# Substitutions in a minibinder against a Bacillales acyl dehydratase

The target was an acyl dehydratase from Bacillales.

Target sequence: MWKYYEDLNVGDHFPKISKDPISRVQLVKYAGASGDFNPLHTVEEVGEKAGTGIIAHGMLVMGMAAQGVTSWIPRKYVNSLQIRFRKMTFPGERIHVTGKVLEKKENNQIVSEVVAMNDEGEVKVSGTFEAILPSKIVQ

Starting binder sequence: SRARRERRDDLQLEVVVAMDLAYFHIHRHGATADQRRRLQTIQSRFVANVNSIPVLERLRRAGVELLRDMGITVRFRN

Computed backbone of the complex, before any changes:
């Protein structure tokens, strides 16, 4: 976990966070916890009729990306998080969350990319976060 | 074509996002019978027409209008 502004450099990669494959049970639990009962996420017959099969909640995958960010940077230092959905995710996919420091700004602010992708490199969610970090160097 | 497939995929995602936001809203705040009916119509038509760009465009618009009626503003590209 990074604590200090001086510990980061433009181009640095945060440790990759890899999730277990998304399961049908996970989606059912997520529906109950979130209140998103869209049957496309849990009802096999609906997925079959659509021709897509069951699809994972986009917000579940977005949550995985956010958990990656807060595993790298303490939540209290994260100033903003902007994430965009890119592709549907399906049961059985493993999601990997990566990040790269894009910019170091004044007042100890950093901007970093965050990306969630599967084993095949398909980007499901992408975006940026900003953090304001303490300094270990006294001016 | 690749362009048509990319457009279809974007629309599919946008309609699903709109439906999911409406389901979240209903769970937290409830909805009128009309709003519930509109959501059900969008959902059932999506399932029946997942590959039809003209239908998906209409469903995206209907989803945006439903969300706006619920007090939620969303913007989608194109």
């Amino acid at each position: 976990m990074w604590k200090y502004y001086e510990d980061l450099n433009v181009g640095d990669h945060f440790p990759k966070i890899s999730k277990d494959p998304i399961s049908r049970v996970q989606l059912v639990k997520y529906a109950g916890a979130s209140g998103d009962f869209n049957p496309l996420h849990t009802v096999e017959e609906v997925g079959e009729k659509a021709g897509t099969g069951i699809i994972a909640h986009g917000m579940l995958v977005m949550g995985m990306a956010a958990q990656g960010v807060t595993s790298w940077i303490p939540r209290k230092y994260v100033n903003s998080l902007q994430i965009r959905f890119r592709k549907m995710t399906f049961p059985g996919e493993r999601i990997h969350v990566t990040g790269k420091v894009l910019e170091k700004k004044e007042n100890n602010q950093i901007v970093s990319e965050v990306v969630a992708m599967n084993d095949e490199g398909e980007v499901k969610v992408s975006g940026t976060f900003e953090a304001i970090l303490p300094s270990k160097i006294v001016q | 074509s690749r362009a048509r497939r990319e457009r279809r995929d974007d629309l599919q995602l946008e309609v699903v996002v709109a439906m999911d936001l409406a389901y979240f809203h209903i769970h937290r705040h409830g909805a009128t019978a009309d709003q519930r009916r509109r959501l059900q119509t969008i959902q059932s038509r999506f399932v029946a027409n997942v590959n039809s760009i003209p239908v998906l465009e209409r469903l995206r618009r209907a989803g945006v209008e439903l969300l706006r009626d619920m007090g939620i503003t969303v913007r989608f590209r194109n």

All structures, and all judgments of whether binding rose, fell or held, were computed rather than measured.

Step 1. L13F+D20N+Y23L changed helix 1 of the starting design, which served as the reference (the best design so far). Binder L13 had rested on target F85 and R86, and binder Y23 on target F37, N38 and P39. Binder D20 had hydrogen-bonded to target N38 and H41, close to the like-charged target D36. With these substitutions, the predicted interaction weakened sharply. No reliable bound structure emerged, so the loss could not be traced to one position.

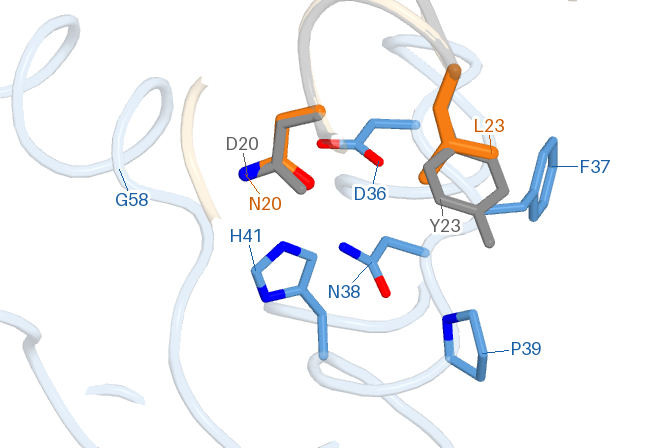
D20N+Y23L laid onto the reference pose, with old side chains gray, new ones orange and target residues, including F37, N38 and H41, blue. Only one of the repeated predictions is pictured each time, with dashes for its possible hydrogen bonds; the text goes by what most predictions agree on, which may be fewer bonds.

Step 2. D20Y+Y23T replaced the binder carboxylate bonded to target N38 and H41, and the ring lying on target F37 and P39. The modelled complex appeared far less stable than the reference. Its geometry was uncertain, but tyrosine may have crowded the polar site while threonine covered too little of the target loop.

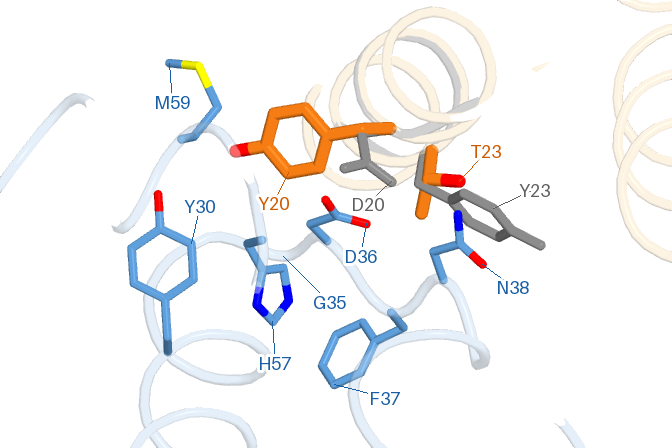
D20Y+Y23T laid onto the reference pose, near target D36, F37 and N38.

Step 3. The D20Q+R77E variant altered binder residues that sat near like charges: D20 by target D36, and loop residue R77 by target R84. It was predicted to be much the weaker binder and could not be placed reliably. Any relief from repulsion was perhaps outweighed by disturbing the aspartate's hydrogen bonds.

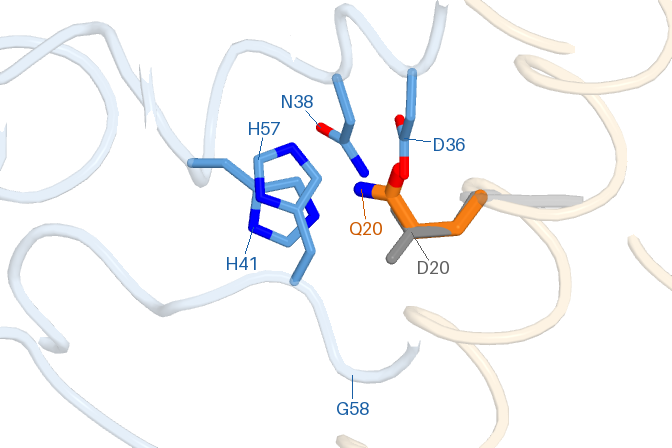
D20Q laid onto the reference pose, near target D36, N38 and H41.

Step 4. D20L+H27M+Q43I put hydrophobic side chains at polar binder positions. D20 had bonded to target N38 and H41, H27 had lain against target G35 and F37, and Q43, in helix 2, had touched target P39. This binder fell far short of the reference in predicted binding, and its contacts were unresolved. Leucine's side chain cannot hydrogen-bond, which offered one possible cause.

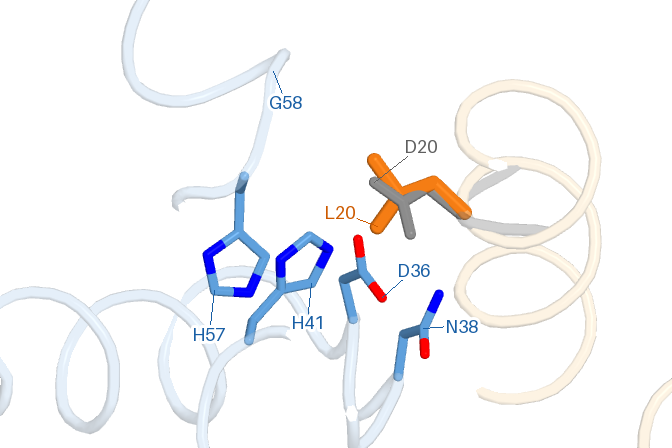
D20L laid onto the reference pose, near target N38, H41 and H57.

Step 5. Y23H+F24Y altered neighboring binder rings, Y23 on target F37, N38 and P39, and F24 on target S34. According to the model, the pair likely diminished binding greatly. No dependable pose was found. A smaller, more polar ring at 23 or an added hydroxyl at 24 could have spoiled the fit.

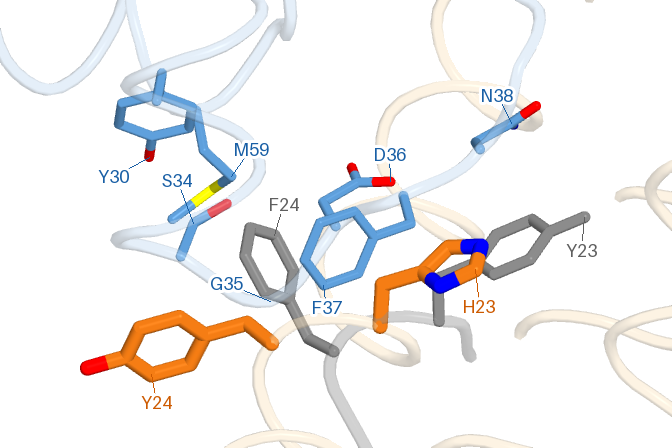
Y23H+F24Y with target S34, D36, F37 and N38.

Step 6. V16T+M19R changed binder V16, which lay against target I55, and binder M19, which grazed target N38 and L40. Once both were introduced, the computed interaction became much weaker, with no clear binding mode. Added polarity beside the target's hydrophobic I55 and L40 may have been costly.

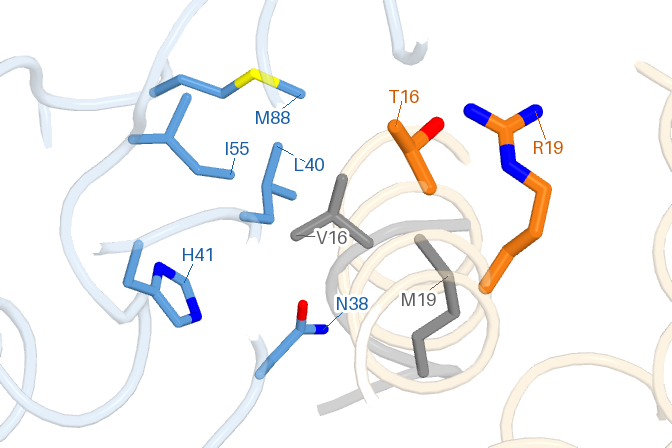
V16T+M19R with target N38, L40 and I55.

Step 7. L13Q+M19H replaced the binder leucine on target F85 and R86 and the methionine at the edge of target N38 and L40. The predicted complex looked far less stable than the reference. Without a trustworthy structure, the cost of burying polar groups was only a tentative explanation.

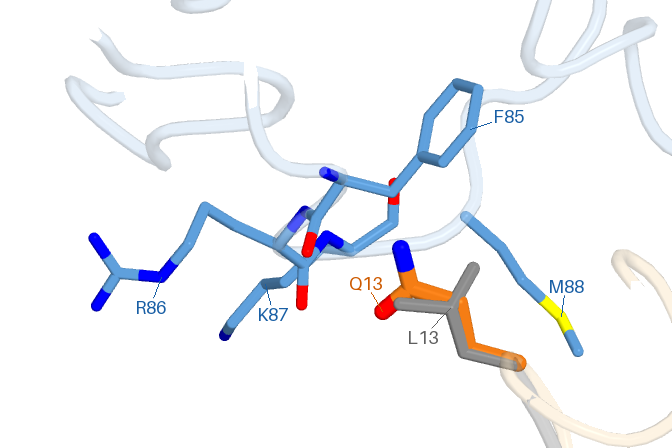
L13Q laid onto the reference pose, near target F85, R86 and K87.

Step 8. The L13A+A33E variant shortened binder L13, which met target F85 and R86, and added a charge at binder A33, which had no lasting target contact. It was predicted to be by far the stronger binder and became the reference. A13 sat against target F85 and K87, and binder D9 now reached K87 too. Binder D10 gained a salt bridge to target R84 and a backbone-to-backbone hydrogen bond with target R86. The small alanine probably let helix 1 settle against this stretch, although a contribution from A33E was not excluded.

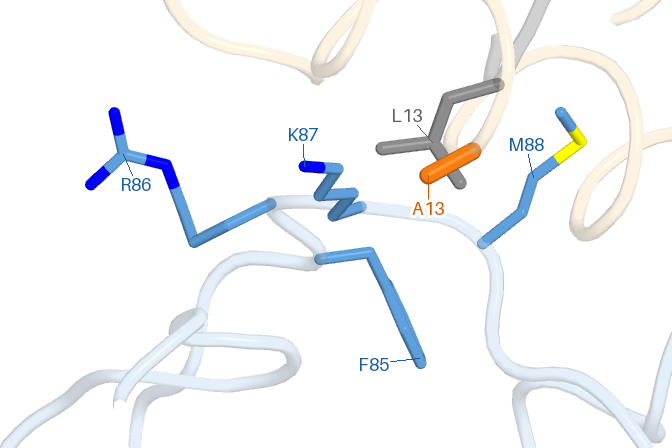
L13A with target F85, R86, K87 and M88.

Step 9. Q12Y+D20T+Y23M changed binder Q12, which touched target M88, along with binder D20 and Y23, which engaged the target between D36 and H41. In the prediction, this design greatly underperformed the reference and had no settled pose. Loss of the aspartate's hydrogen bonds or the tyrosine's broad packing was again plausible.

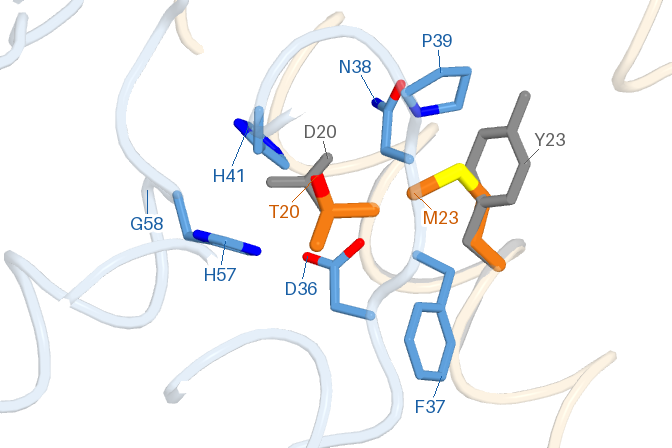
D20T+Y23M laid onto the reference pose, near target F37, N38, P39 and H41.

Step 10. H27L+F46Y replaced binder H27, beside target G35 and F37, and binder F46, against target L40. The calculation indicated a likely large drop in binding and left the new contacts undetermined. Leucine may have fitted the loop less well than a flat ring, or the new hydroxyl may have been unwelcome near target L40.

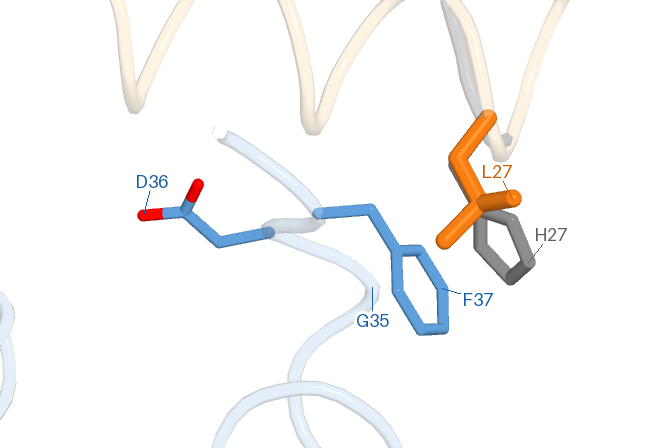
H27L laid onto the reference pose, near target G35, D36 and F37.

Step 11. A13L+F24L put leucine in place of binder A13, on target F85 and K87, and binder F24, on target S34. With this pair, the predicted interaction weakened greatly. L13 touched target F85, R86 and K87, while L24 only brushed target S34 and G35. The contacts that binder D9 and D10 had gained in step 8 disappeared although binder E33 remained. This supported the idea that bulk at 13 held the helix away, though F24L may also have hurt.

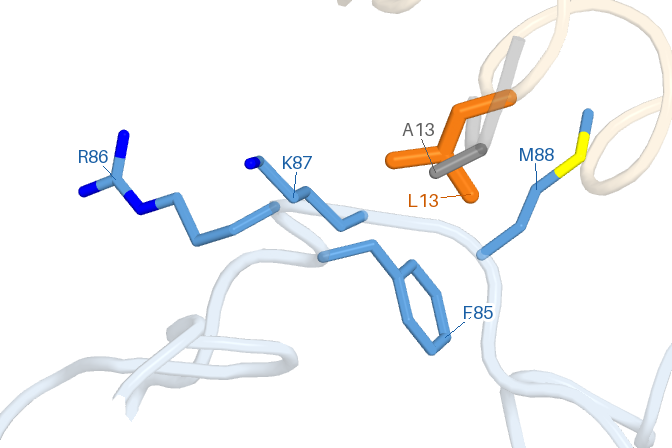
A13L with target F85, R86, K87 and M88.

Step 12. E14N+F24A changed binder E14, in slight contact with target R84 and F85, and removed the binder ring on target S34. The modelled complex appeared more stable than the reference and replaced it. N14 only skimmed target F85, and A24 lay against target D36. Binder D20 gained a hydrogen bond to the backbone of target G58, and binder L21 met target M59. A small residue at 24 may have allowed a closer approach, but neither substitution was tested alone.

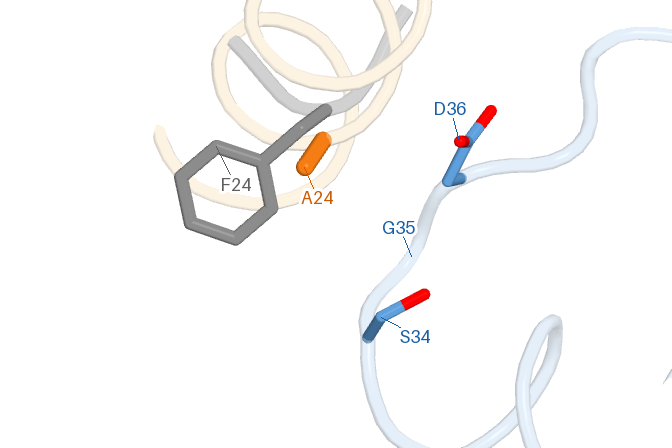
F24A with target S34, G35 and D36.

Step 13. The D10E+Q43L+R77P variant was built from that new reference. There, binder D10 formed salt bridges with target R84 and R86, binder Q43 hydrogen-bonded to target N38, and binder R77 grazed target Q82 and R84. The variant was predicted to be the stronger binder and was carried forward. E10 kept the salt bridges and the backbone hydrogen bond while adding packing against target R86. L43 lay on target P39 and L40, and P77 on target R84. Binder V16 lost contact with target I55 and M88, and binder V17 with target G58. Glutamate's longer reach, added hydrophobic packing and less positive charge near target R84 could each have helped.

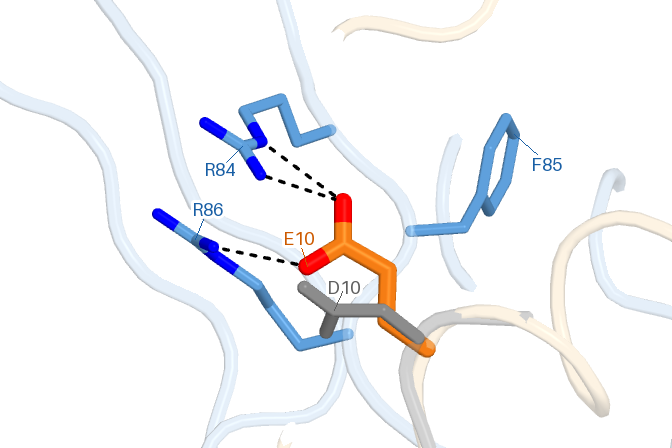
D10E with target R84, F85 and R86.

Step 14. D20H+H27Y enlarged binder D20, still bonded to target N38 and H41, and binder H27, still against target G35 and F37. This design fell far below the reference in computed binding, and no credible pose remained. Either larger side chain may have crowded the target loop.

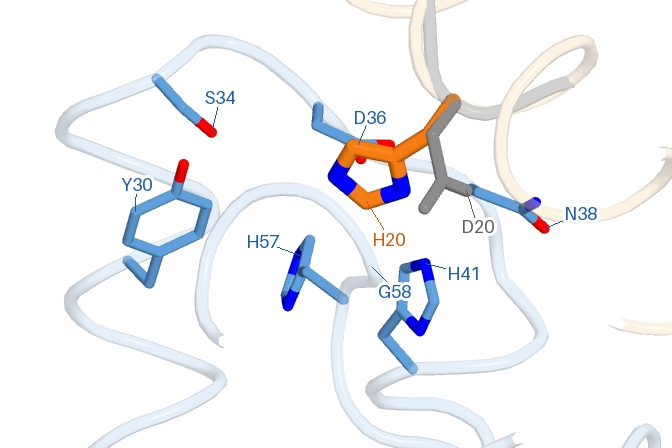
D20H laid onto the reference pose, near target D36, N38, H41 and H57.

Step 15. S52D+R68A changed a binder loop residue and a helix 3 residue, neither in steady contact with the target. By the model's account, the pair likely had little or no effect on binding, and the reference was kept. The new residues also stayed off the interface, which probably explained the tolerance.

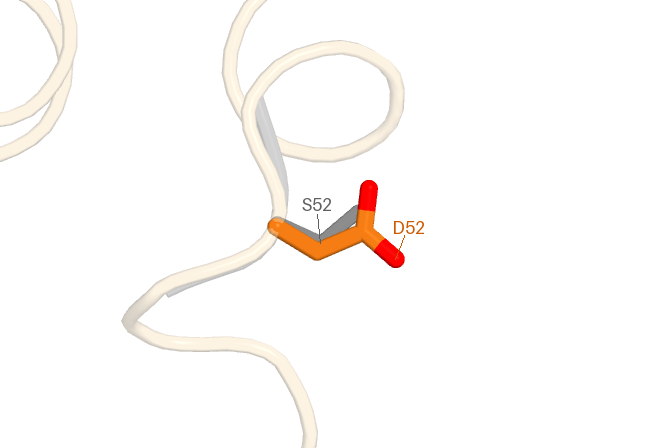
S52D, with no target residue near enough to be drawn.

Step 16. L43Q+V47I changed binder L43, on target P39 and L40, and binder V47, on target K49 and A50. The predicted interaction persisted about unaltered, so the reference stood. Q43 hydrogen-bonded to target N38 and touched target L40, while I47 kept the valine's partners. Binder V16 regained target I55 and binder R28 bonded to the backbone of target S34, but binder Y23 lost target F37. Gains and losses may have balanced, and leucine at 43 seemed not to be essential.

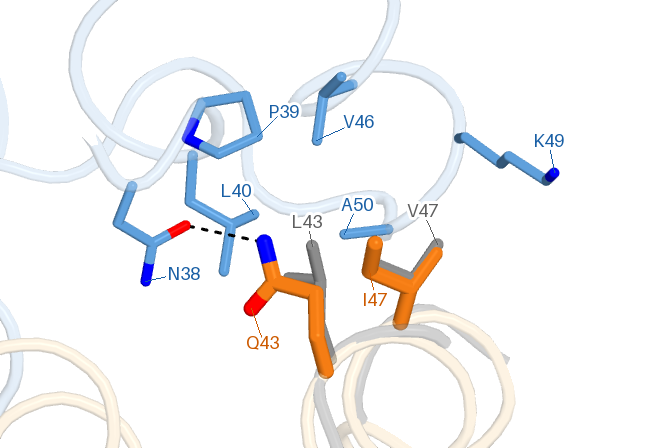
L43Q+V47I with target N38, P39, L40, K49 and A50.

Step 17. S52N+T73I replaced binder loop residues that had no persistent target contact. The modelled complex appeared about as stable as the reference, which was retained. Neither new side chain engaged the target, consistent with the neutral result.

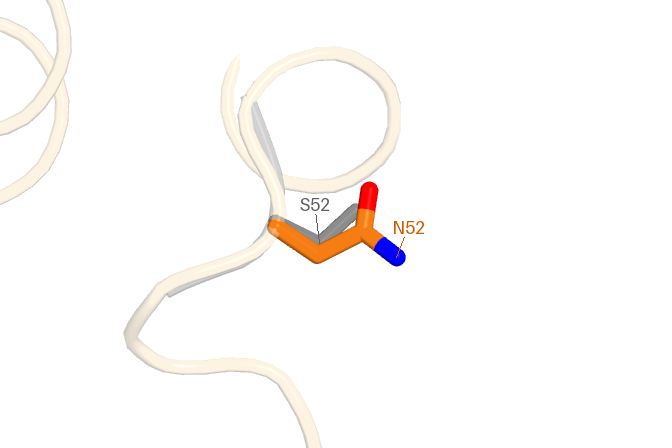
S52N, with no target residue close enough to appear.

Step 18. The E10T+A13M+V47G variant altered binder E10, paired with target R84 and R86, binder A13, on target F85 and K87, and binder V47, on target K49 and A50. It was predicted to be a far weaker binder than the reference and was set aside. T10 only grazed target F85 and R86, G47 scarcely reached the valine's partners, and M13 lay across target F85, K87 and M88. Binder L21 left target M59, binder L43 shifted from target P39 and L40 to V46, and binder V16 regained target I55. Lost salt bridges, renewed bulk at 13 and a helix-destabilizing glycine were all plausible causes.

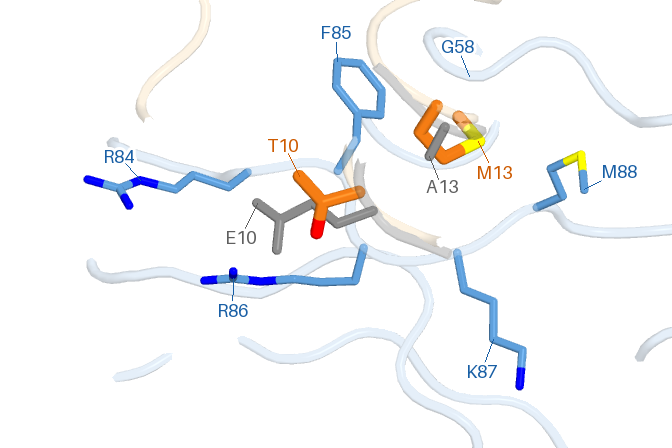
E10T+A13M with target R84, F85, R86, K87 and M88.

The best design overall came from step 13 and carried D10E+L13A+E14N+F24A+A33E+Q43L+R77P. It was predicted to bind far better than the start, and its interface was modelled with confidence.

Final binder sequence: SRARRERRDELQANVVVAMDLAYAHIHRHGATEDQRRRLQTILSRFVANVNSIPVLERLRRAGVELLRDMGITVRFPN

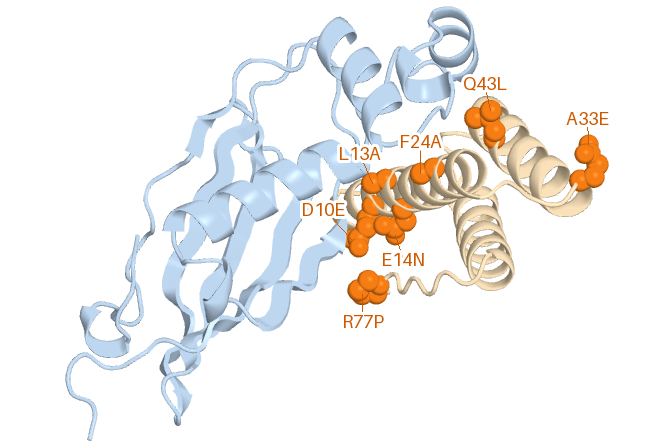
The final complex, with the target pale blue, the binder pale orange and side chains that differ from the start as orange spheres.

The predictions favored a binder whose first helix lay along the target's S34 to H41 and R84 to M88 stretches. Acidic binder residues at 9 and 10 paired with target K87, R84 and R86. Alanine at binder 13 and 24 seemed to let the helix seat closely, with binder V17 and L21 packing against target F85 and M59. Binder D20 hydrogen-bonded to target N38 and H41 despite the nearby target D36, while the binder's Y23 and H27 rings covered the loop around target F37. In helix 2, hydrophobic binder F46 and V47 met target L40, K49 and A50, and position 43 accommodated leucine or glutamine. An uncharged proline at binder 77 rested on target R84.

The predictions argued against bulk at binder 13 or 24, loss of the acid at 10, glycine at 47 and, most consistently, replacement of binder D20, Y23 or H27. Because every variant combined substitutions, these preferences were inferred from patterns across the series.